# Side-chain substitutions in a minibinder against an Ahrensia DUF192 protein

The surface that the binder covers on its target, a DUF192 domain-containing protein from Ahrensia, combines a cluster of aromatic side chains, a proline-bearing loop and a polar stretch of helix. Every structure and binding outcome described here is predicted by computation, and none is measured.

Target sequence: MKIFISLLMFFFAAACGNAQEPMRLDVHAEKLTVYDQAEMLGQFDIEIAHTEAQRSAGLMHRVDLPESSGMLFVFDGEAQRFFWMQNTPTPLDIIYADAKGVIVHIARDTTPFSTTPIPSRAPAQYAFEIHAGFSQKLGINVGQTLKHPVIGVAQ

Starting binder, 66 residues: MDDVVAVYKITDKNGKEYTLYLFEDDNGEYYAVVPISDGSGLKVIESDKSKDAEEAIEDVIKKLMQ

Predicted starting complex, target first:
Amino acid sequence: MKIFISLLMFFFAAACGNAQEPMRLDVHAEKLTVYDQAEMLGQFDIEIAHTEAQRSAGLMHRVDLPESSGMLFVFDGEAQRFFWMQNTPTPLDIIYADAKGVIVHIARDTTPFSTTPIPSRAPAQYAFEIHAGFSQKLGINVGQTLKHPVIGVAQ
Amino acid sequence: MDDVVAVYKITDKNGKEYTLYLFEDDNGEYYAVVPISDGSGLKVIESDKSKDAEEAIEDVIKKLMQ
Repeated sequence: MKIFISLLMFFFAAACGNAQEPMRLDVHAEKLTVYDQAEMLGQFDIEIAHTEAQRSAGLMHRVDLPESSGMLFVFDGEAQRFFWMQNTPTPLDIIYADAKGVIVHIARDTTPFSTTPIPSRAPAQYAFEIHAGFSQKLGINVGQTLKHPVIGVAQ
Repeated sequence: MDDVVAVYKITDKNGKEYTLYLFEDDNGEYYAVVPISDGSGLKVIESDKSKDAEEAIEDVIKKLMQ
């Protein structure tokens, strides 16, 4: 197993090395902002995953996410949501929000490559992924609000 | 805070293996989750909540096997 697995994977990777390229979506013209009532806590450039295929790809294989950037996942309604870190090398904070953009749960400091499902712990219509540690650094907590033109539109 | 309290391997009628995760919520209720897709945003089969862990496990297996 261990002795030459890396050599075999290297040879196979040379044949298939580009099969799992990271998805890159357009950076939206509007930033996502996090508010504690009237107080702005931070702003992020975002890519938005709308389709099932985009939500599945997510930040898999991404190593180049800028520190003030994130990915917003948009679902068609509120339900308990599950994410994991499969094929995801960048440590993330996962911020779950309801249909109005109110934060219902934050999974902080996720483990890269883990395949343990991470529940929203409440009905969520949005998930927002940023670099691990930034939610704590900016004081982002449950009950605060994600604001962006796409949040709350389908009310 | 919901914690994973057990992990099981299960096999469907076609021999396909799945991983079942048993969660316990802050109210001491259990629910079982079986991932059925790959990728960042998961598709899952999820049990109803129950105070009895075995009921949650049986429920998700029933839903998975239909």

The binder's sheet lies against target Phe82 and Pro117, while its loop residues 38 to 42 form backbone hydrogen bonds with the target. Each step modifies the parent, meaning the best design so far, and substitutions carry forward only where stated.

## 1. Gly41Gln

Binder Gly41, in the loop, shares a backbone hydrogen bond with target Arg55. With glutamine, the design comes out far ahead in the prediction and becomes the parent. Gln41 keeps that bond and rests against target Arg55, Phe75 and Phe83, probably filling space that glycine leaves empty. Nearby, binder Ser40 meets target Met60, while the loop loses bonds from its Asp38 and Gly39 to target Ser56 and Gln86, respectively.

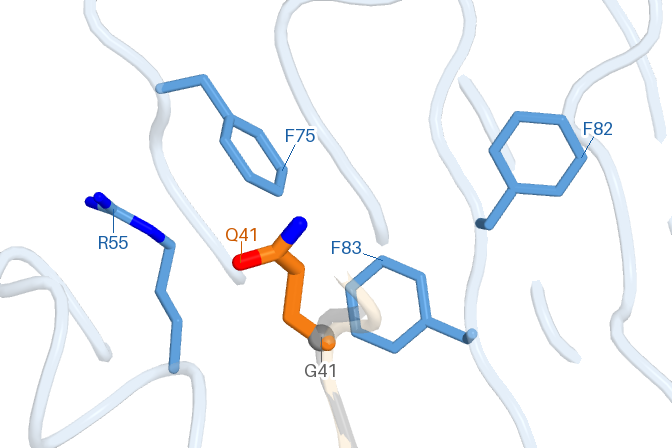
Gly41Gln, with the old residue gray, the new side chain orange, and target Arg55, Phe75, Phe82 and Phe83 blue. The close-ups each come from a single predicted structure, whose polar contacts are dashed; the text goes by what most predictions agree on, which may be fewer bonds.

## 2. Val33Ile

On the binder's third strand, Val33 touches target Phe82. The isoleucine variant is predicted to bind more tightly and is carried forward. Its extra carbon plausibly helps by bridging target Phe82 and Pro117, although binder Pro35 eases away from target Trp84.

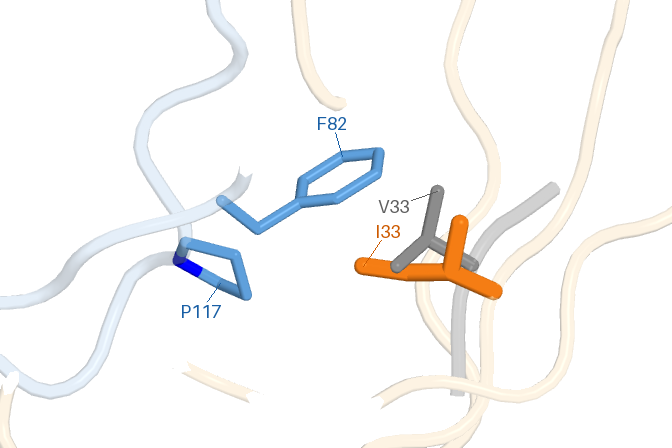
Val33Ile beside target Phe82 and Pro117.

## 3. Asp38Gln and Glu46Gln

Binder Asp38 only grazes target Met60, Trp84 and Gln86, whereas binder Glu46, on the fourth strand, hydrogen-bonds to target Gln80 and touches Phe82. The pair falls behind in the prediction. Gln38 bonds to target Gln86, and Gln46 keeps the aromatic contact but yields the Gln80 bond to binder Tyr31. Losing either negative charge could be responsible.

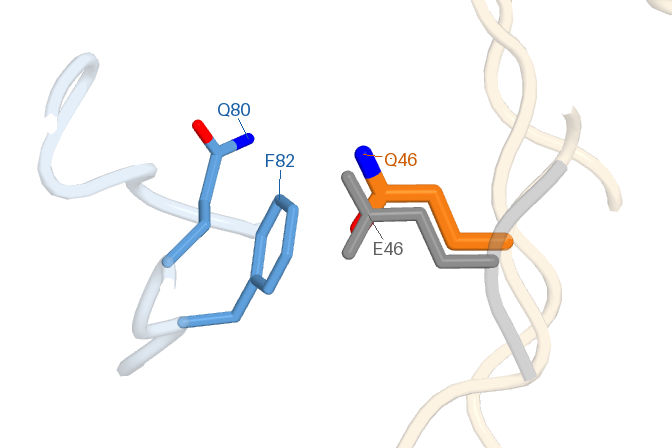
Glu46Gln with target Gln80 and Phe82.

## 4. Glu55Lys

Glu55, in the binder's helix, has no lasting contact with the target. Reversing its charge leaves predicted binding about the same. Lysine makes no regular contact either, which presumably explains the tolerance.

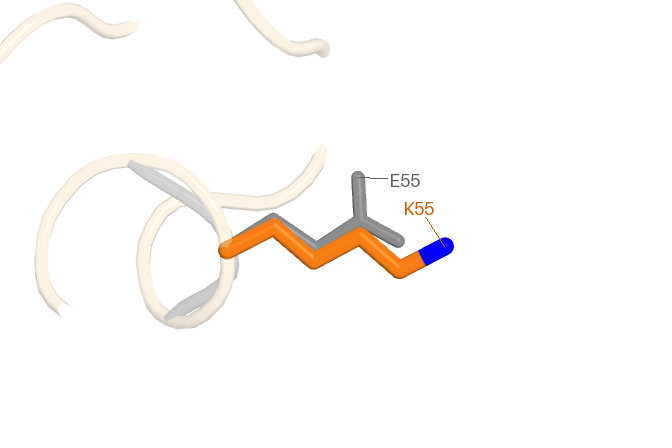
Glu55Lys, with the old binder overlaid on the new pose and no target residue near enough to draw.

## 5. Tyr21Phe

Tyr21, on the binder's second strand, touches target Pro117 and hydrogen-bonds to the backbone of target Thr115. Phenylalanine finishes about level with the parent in the prediction. The ring contact survives, the bond disappears, and binder Pro35 regains target Trp84. The hydroxyl appears dispensable.

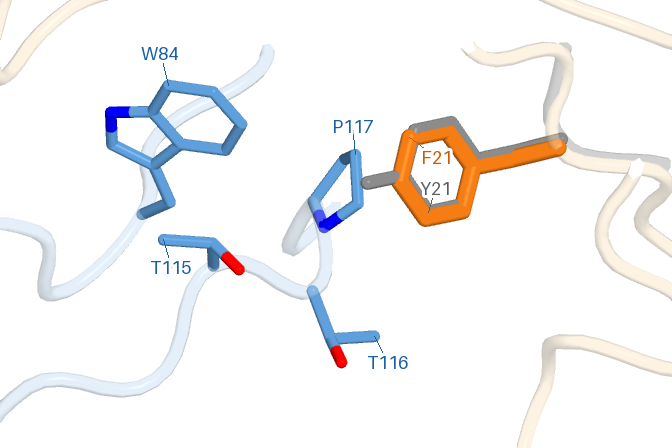
Tyr21Phe among target Trp84, Thr115, Thr116 and Pro117.

## 6. Asp38His and Glu46Arg

This step replaces the binder's loosely engaged Asp38 and its Glu46, the partner of target Gln80 and Phe82. Predicted binding is far weaker. Yet His38 meets target Trp84, Arg46 retains both partners, and binder Leu42 gains target Phe83. The contacts do not explain the loss; the shift toward positive charge might, though neither substitution is isolated.

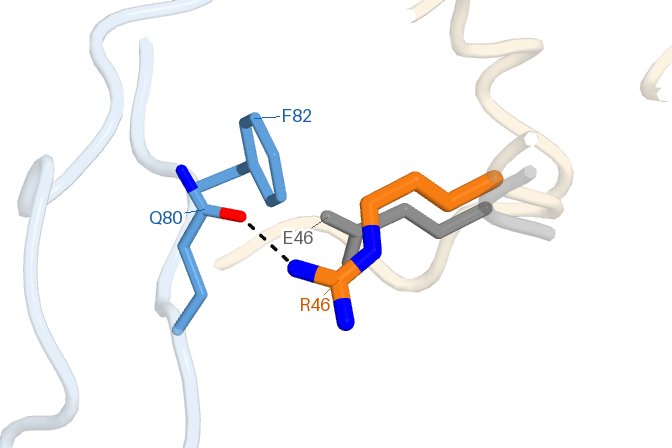
Glu46Arg with target Gln80 and Phe82.

## 7. Ile33Ala

Binder Ile33 spans target Phe82 and Pro117. Shortened to alanine, it puts the design behind in the prediction. Ala33 reaches only Phe82, and binder Tyr31 loses that ring. Thinner hydrophobic packing likely outweighs a renewed contact between binder Pro35 and target Trp84.

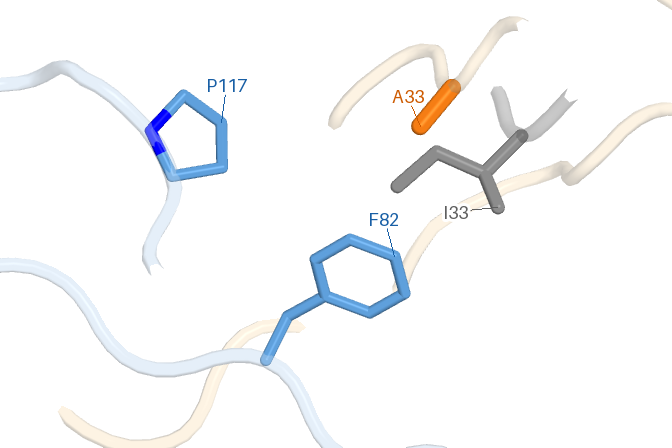
Ile33Ala facing target Phe82 and Pro117.

## 8. Leu42Glu

In the binder's loop, Leu42 pairs its backbone with target Phe82 and nestles among Phe82, Trp84 and Pro117. The glutamate variant comes out far behind in the prediction. It cannot be placed reliably on the target, so its contacts are unknown. Burying a charge among these nonpolar rings is probably too costly.

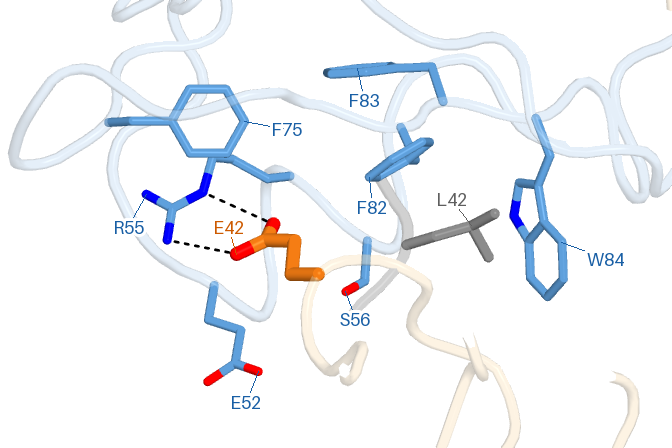
Leu42Glu with target residues including Phe75, Phe82, Phe83 and Trp84.

## 9. Asp2Glu

Near the binder's amino terminus, Asp2 lies against target Arg121. Lengthening it makes no appreciable difference to predicted binding. Glu2 forms a salt bridge with that arginine, but such pairs may add little when water competes for both charges.

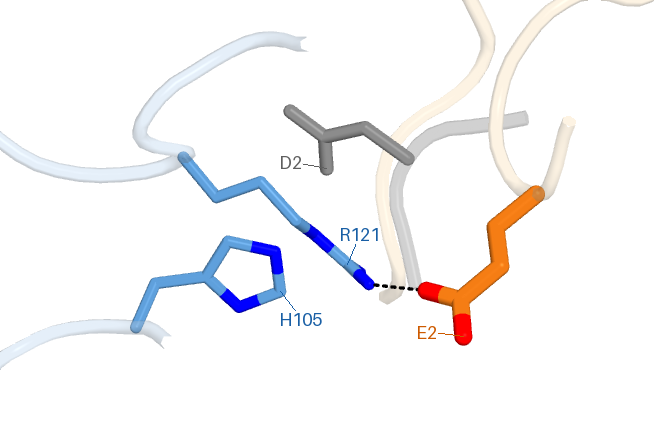
Asp2Glu near target His105 and Arg121, with the old binder overlaid on the new pose.

## 10. Pro35Glu

Pro35, on the binder's third strand, lightly brushes target Trp84 and Pro117. With glutamate, the design is predicted to bind far more weakly. Glu35 presses against Trp84 and binder Leu42 gains target Phe83, while binder Tyr21 loses its bond to target Thr115. The penalty may reflect a charge beside an aromatic ring or the loss of proline's backbone restraint.

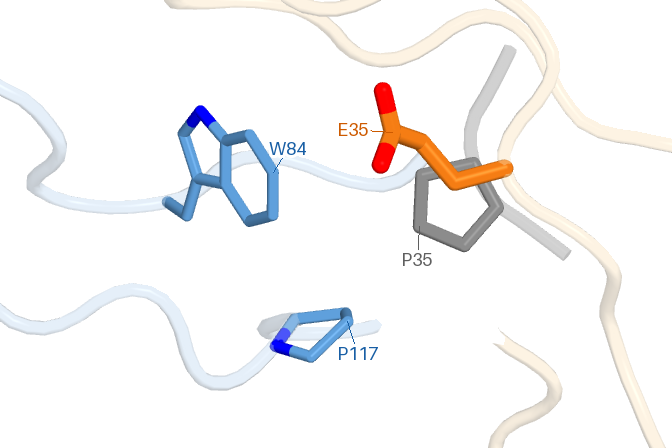
Pro35Glu beside target Trp84 and Pro117.

## 11. Met1Tyr

Binder Met1 rests on target Arg121. Tyrosine here trails the parent in the prediction. It scarcely reaches the arginine, while binder Pro35 and Leu42 gain target Trp84 and Phe83, respectively. These contacts give no clear explanation.

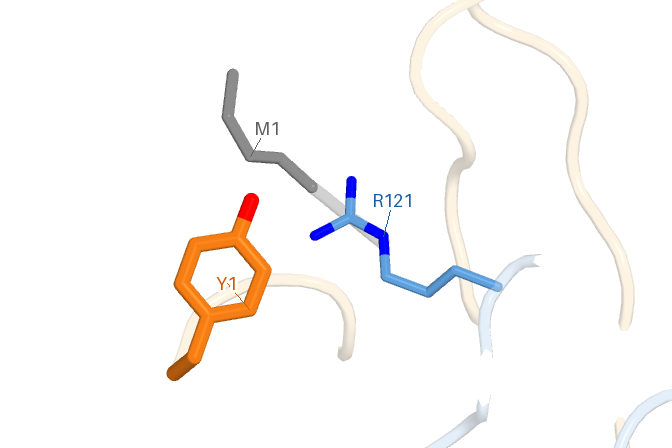
Met1Tyr near target Arg121, with the old binder overlaid on the new pose.

## 12. Glu46Val

Binder Glu46, which bonds to target Gln80 and touches Phe82, now changes alone. Weaker binding is predicted. Valine holds neither partner, although binder Tyr31 picks up a bond to Gln80. Glutamate's combination of reach and charge seems to suit this site.

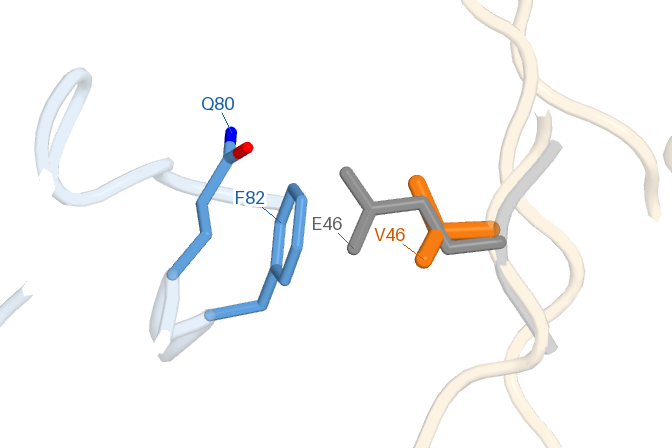
Glu46Val with target Gln80 and Phe82.

## 13. Asp3Glu and Ile33Leu

Asp3, on the binder's first strand, skims target Arg121, while binder Ile33 bridges target Phe82 and Pro117. Together the substitutions land far behind in the prediction. Glu3 has no stable contact, and Leu33 keeps both partners. Binder Pro35 and Leu42 gain target Trp84 and Phe83, but binder Tyr31 loses Phe82, as with Ile33Ala. Altered branching may disturb this packing, though Glu3 could share the blame.

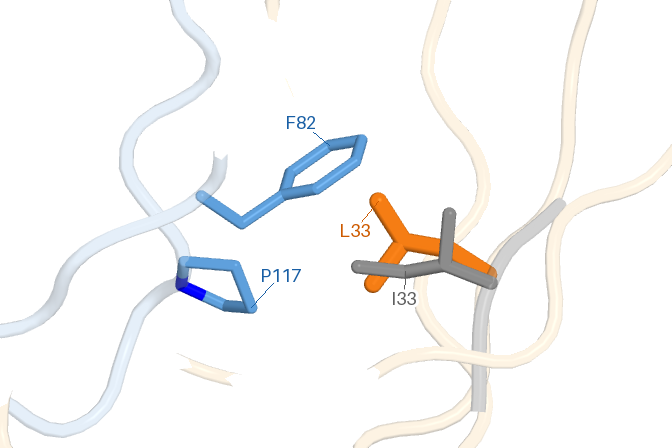
Ile33Leu against target Phe82 and Pro117.

## 14. Asp38Ile

Binder Asp38 sits at the fringe of target Met60, Trp84 and Gln86. Isoleucine weakens predicted binding, despite a backbone hydrogen bond from the new residue to target Ser56. The contacts leave this unexplained; aspartate may simply suit the loop's shape or exposure better.

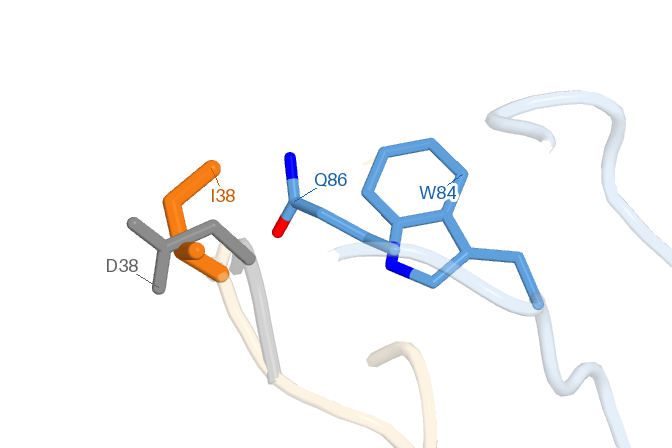
Asp38Ile near target Trp84 and Gln86.

## 15. Met1Gln

Glutamine replaces binder Met1, which touches target Arg121. The prediction is essentially unchanged. Gln1 has no persistent partner, suggesting that this contact is expendable and that tyrosine's penalty has another source.

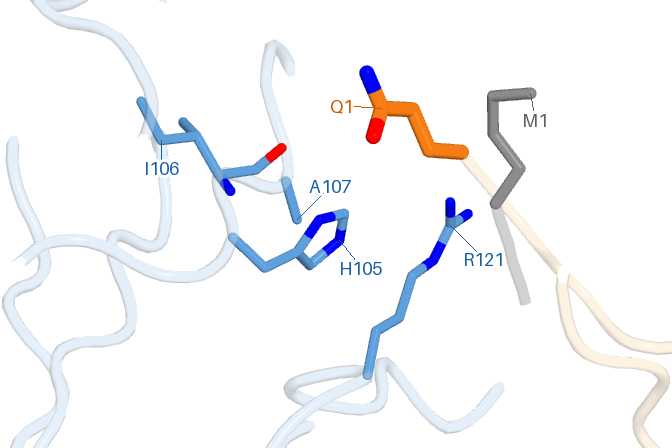
Met1Gln near target His105, Ile106, Ala107 and Arg121, with the old binder overlaid on the new pose.

## 16. Gln41Ala and Glu54Lys

Binder Gln41 bonds to the backbone of target Arg55 and contacts Arg55, Phe75 and Phe83, whereas Glu54, in the binder's helix, has no regular target partner. This pair comes out ahead in the prediction, and both substitutions enter the parent. Ala41 preserves all those interactions, Lys54 stays unengaged, and binder Ser40 trades target Met60 for a hydrogen bond to the backbone of target Ala57. A methyl group may fill the space with less flexibility to surrender, but the charge reversal could also contribute.

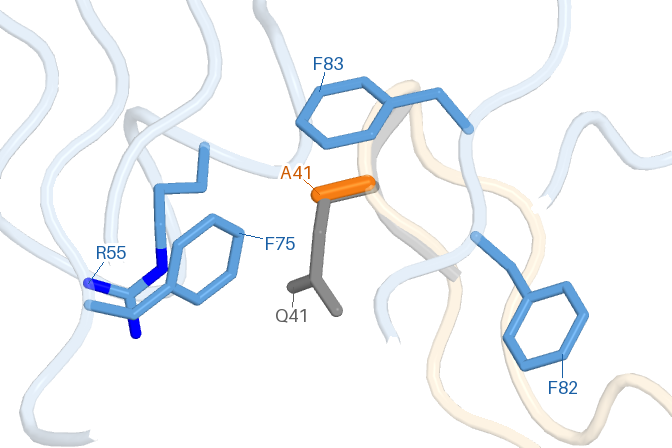
Gln41Ala among target Arg55, Phe75, Phe82 and Phe83.

## 17. Thr11Lys

Thr11, on the binder's first strand, makes no sustained target contact. The lysine variant roughly ties with the parent in the prediction, probably because it too lies outside the interface.

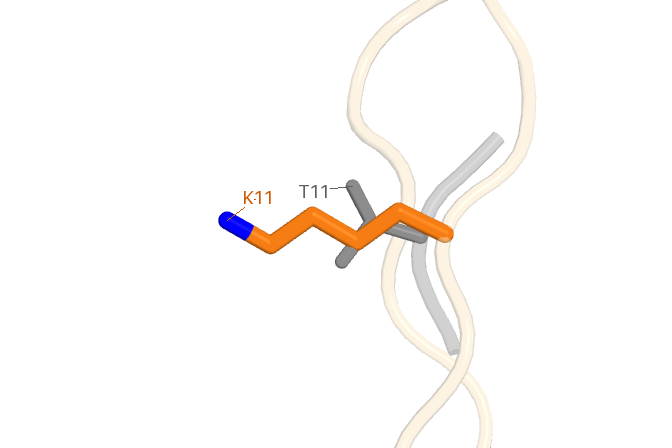
Thr11Lys, with no target residue near enough to draw.

## What the target wants from a binder

The best design carries Val33Ile, Gly41Ala and Glu54Lys. Its interface is modelled with confidence, and it is predicted to bind far more tightly than the start.

Final sequence: MDDVVAVYKITDKNGKEYTLYLFEDDNGEYYAIVPISDGSALKVIESDKSKDAKEAIEDVIKKLMQ

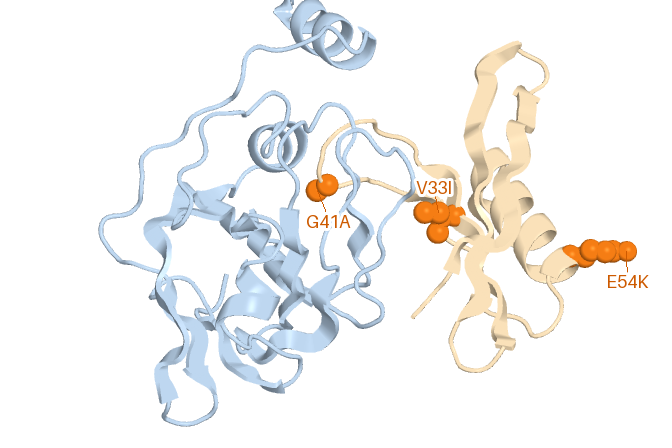
The final complex, with the target pale blue, the binder pale orange and the side chains that differ from the start as orange spheres.

The predictions favor a hydrophobic face over target Phe82, Trp84 and Pro117, built from binder Leu42, Ile33, Val44 and aromatic rings at positions 21, 23 and 31. Isoleucine fares best of the residues tried at 33, and tyrosine or phenylalanine serves at 21. The binder's loop should keep its backbone bonds to target Arg55, Ser56, Phe82 and Trp84, and offer a side chain at 41 toward target Phe75 and Phe83, for which alanine suffices.

Around this core, the predictions favor retaining binder Pro35, Asp38 and Glu46, the last bonded to target Gln80. Binder Lys43 forms a salt bridge with target Glu52, though its value is untested. Substitutions to avoid include glutamate at binder positions 35 or 42, a shortened side chain at 33 and tyrosine at 1. The single substitutions tried outside the interface leave predicted binding about the same, and an added polar contact does not by itself strengthen it.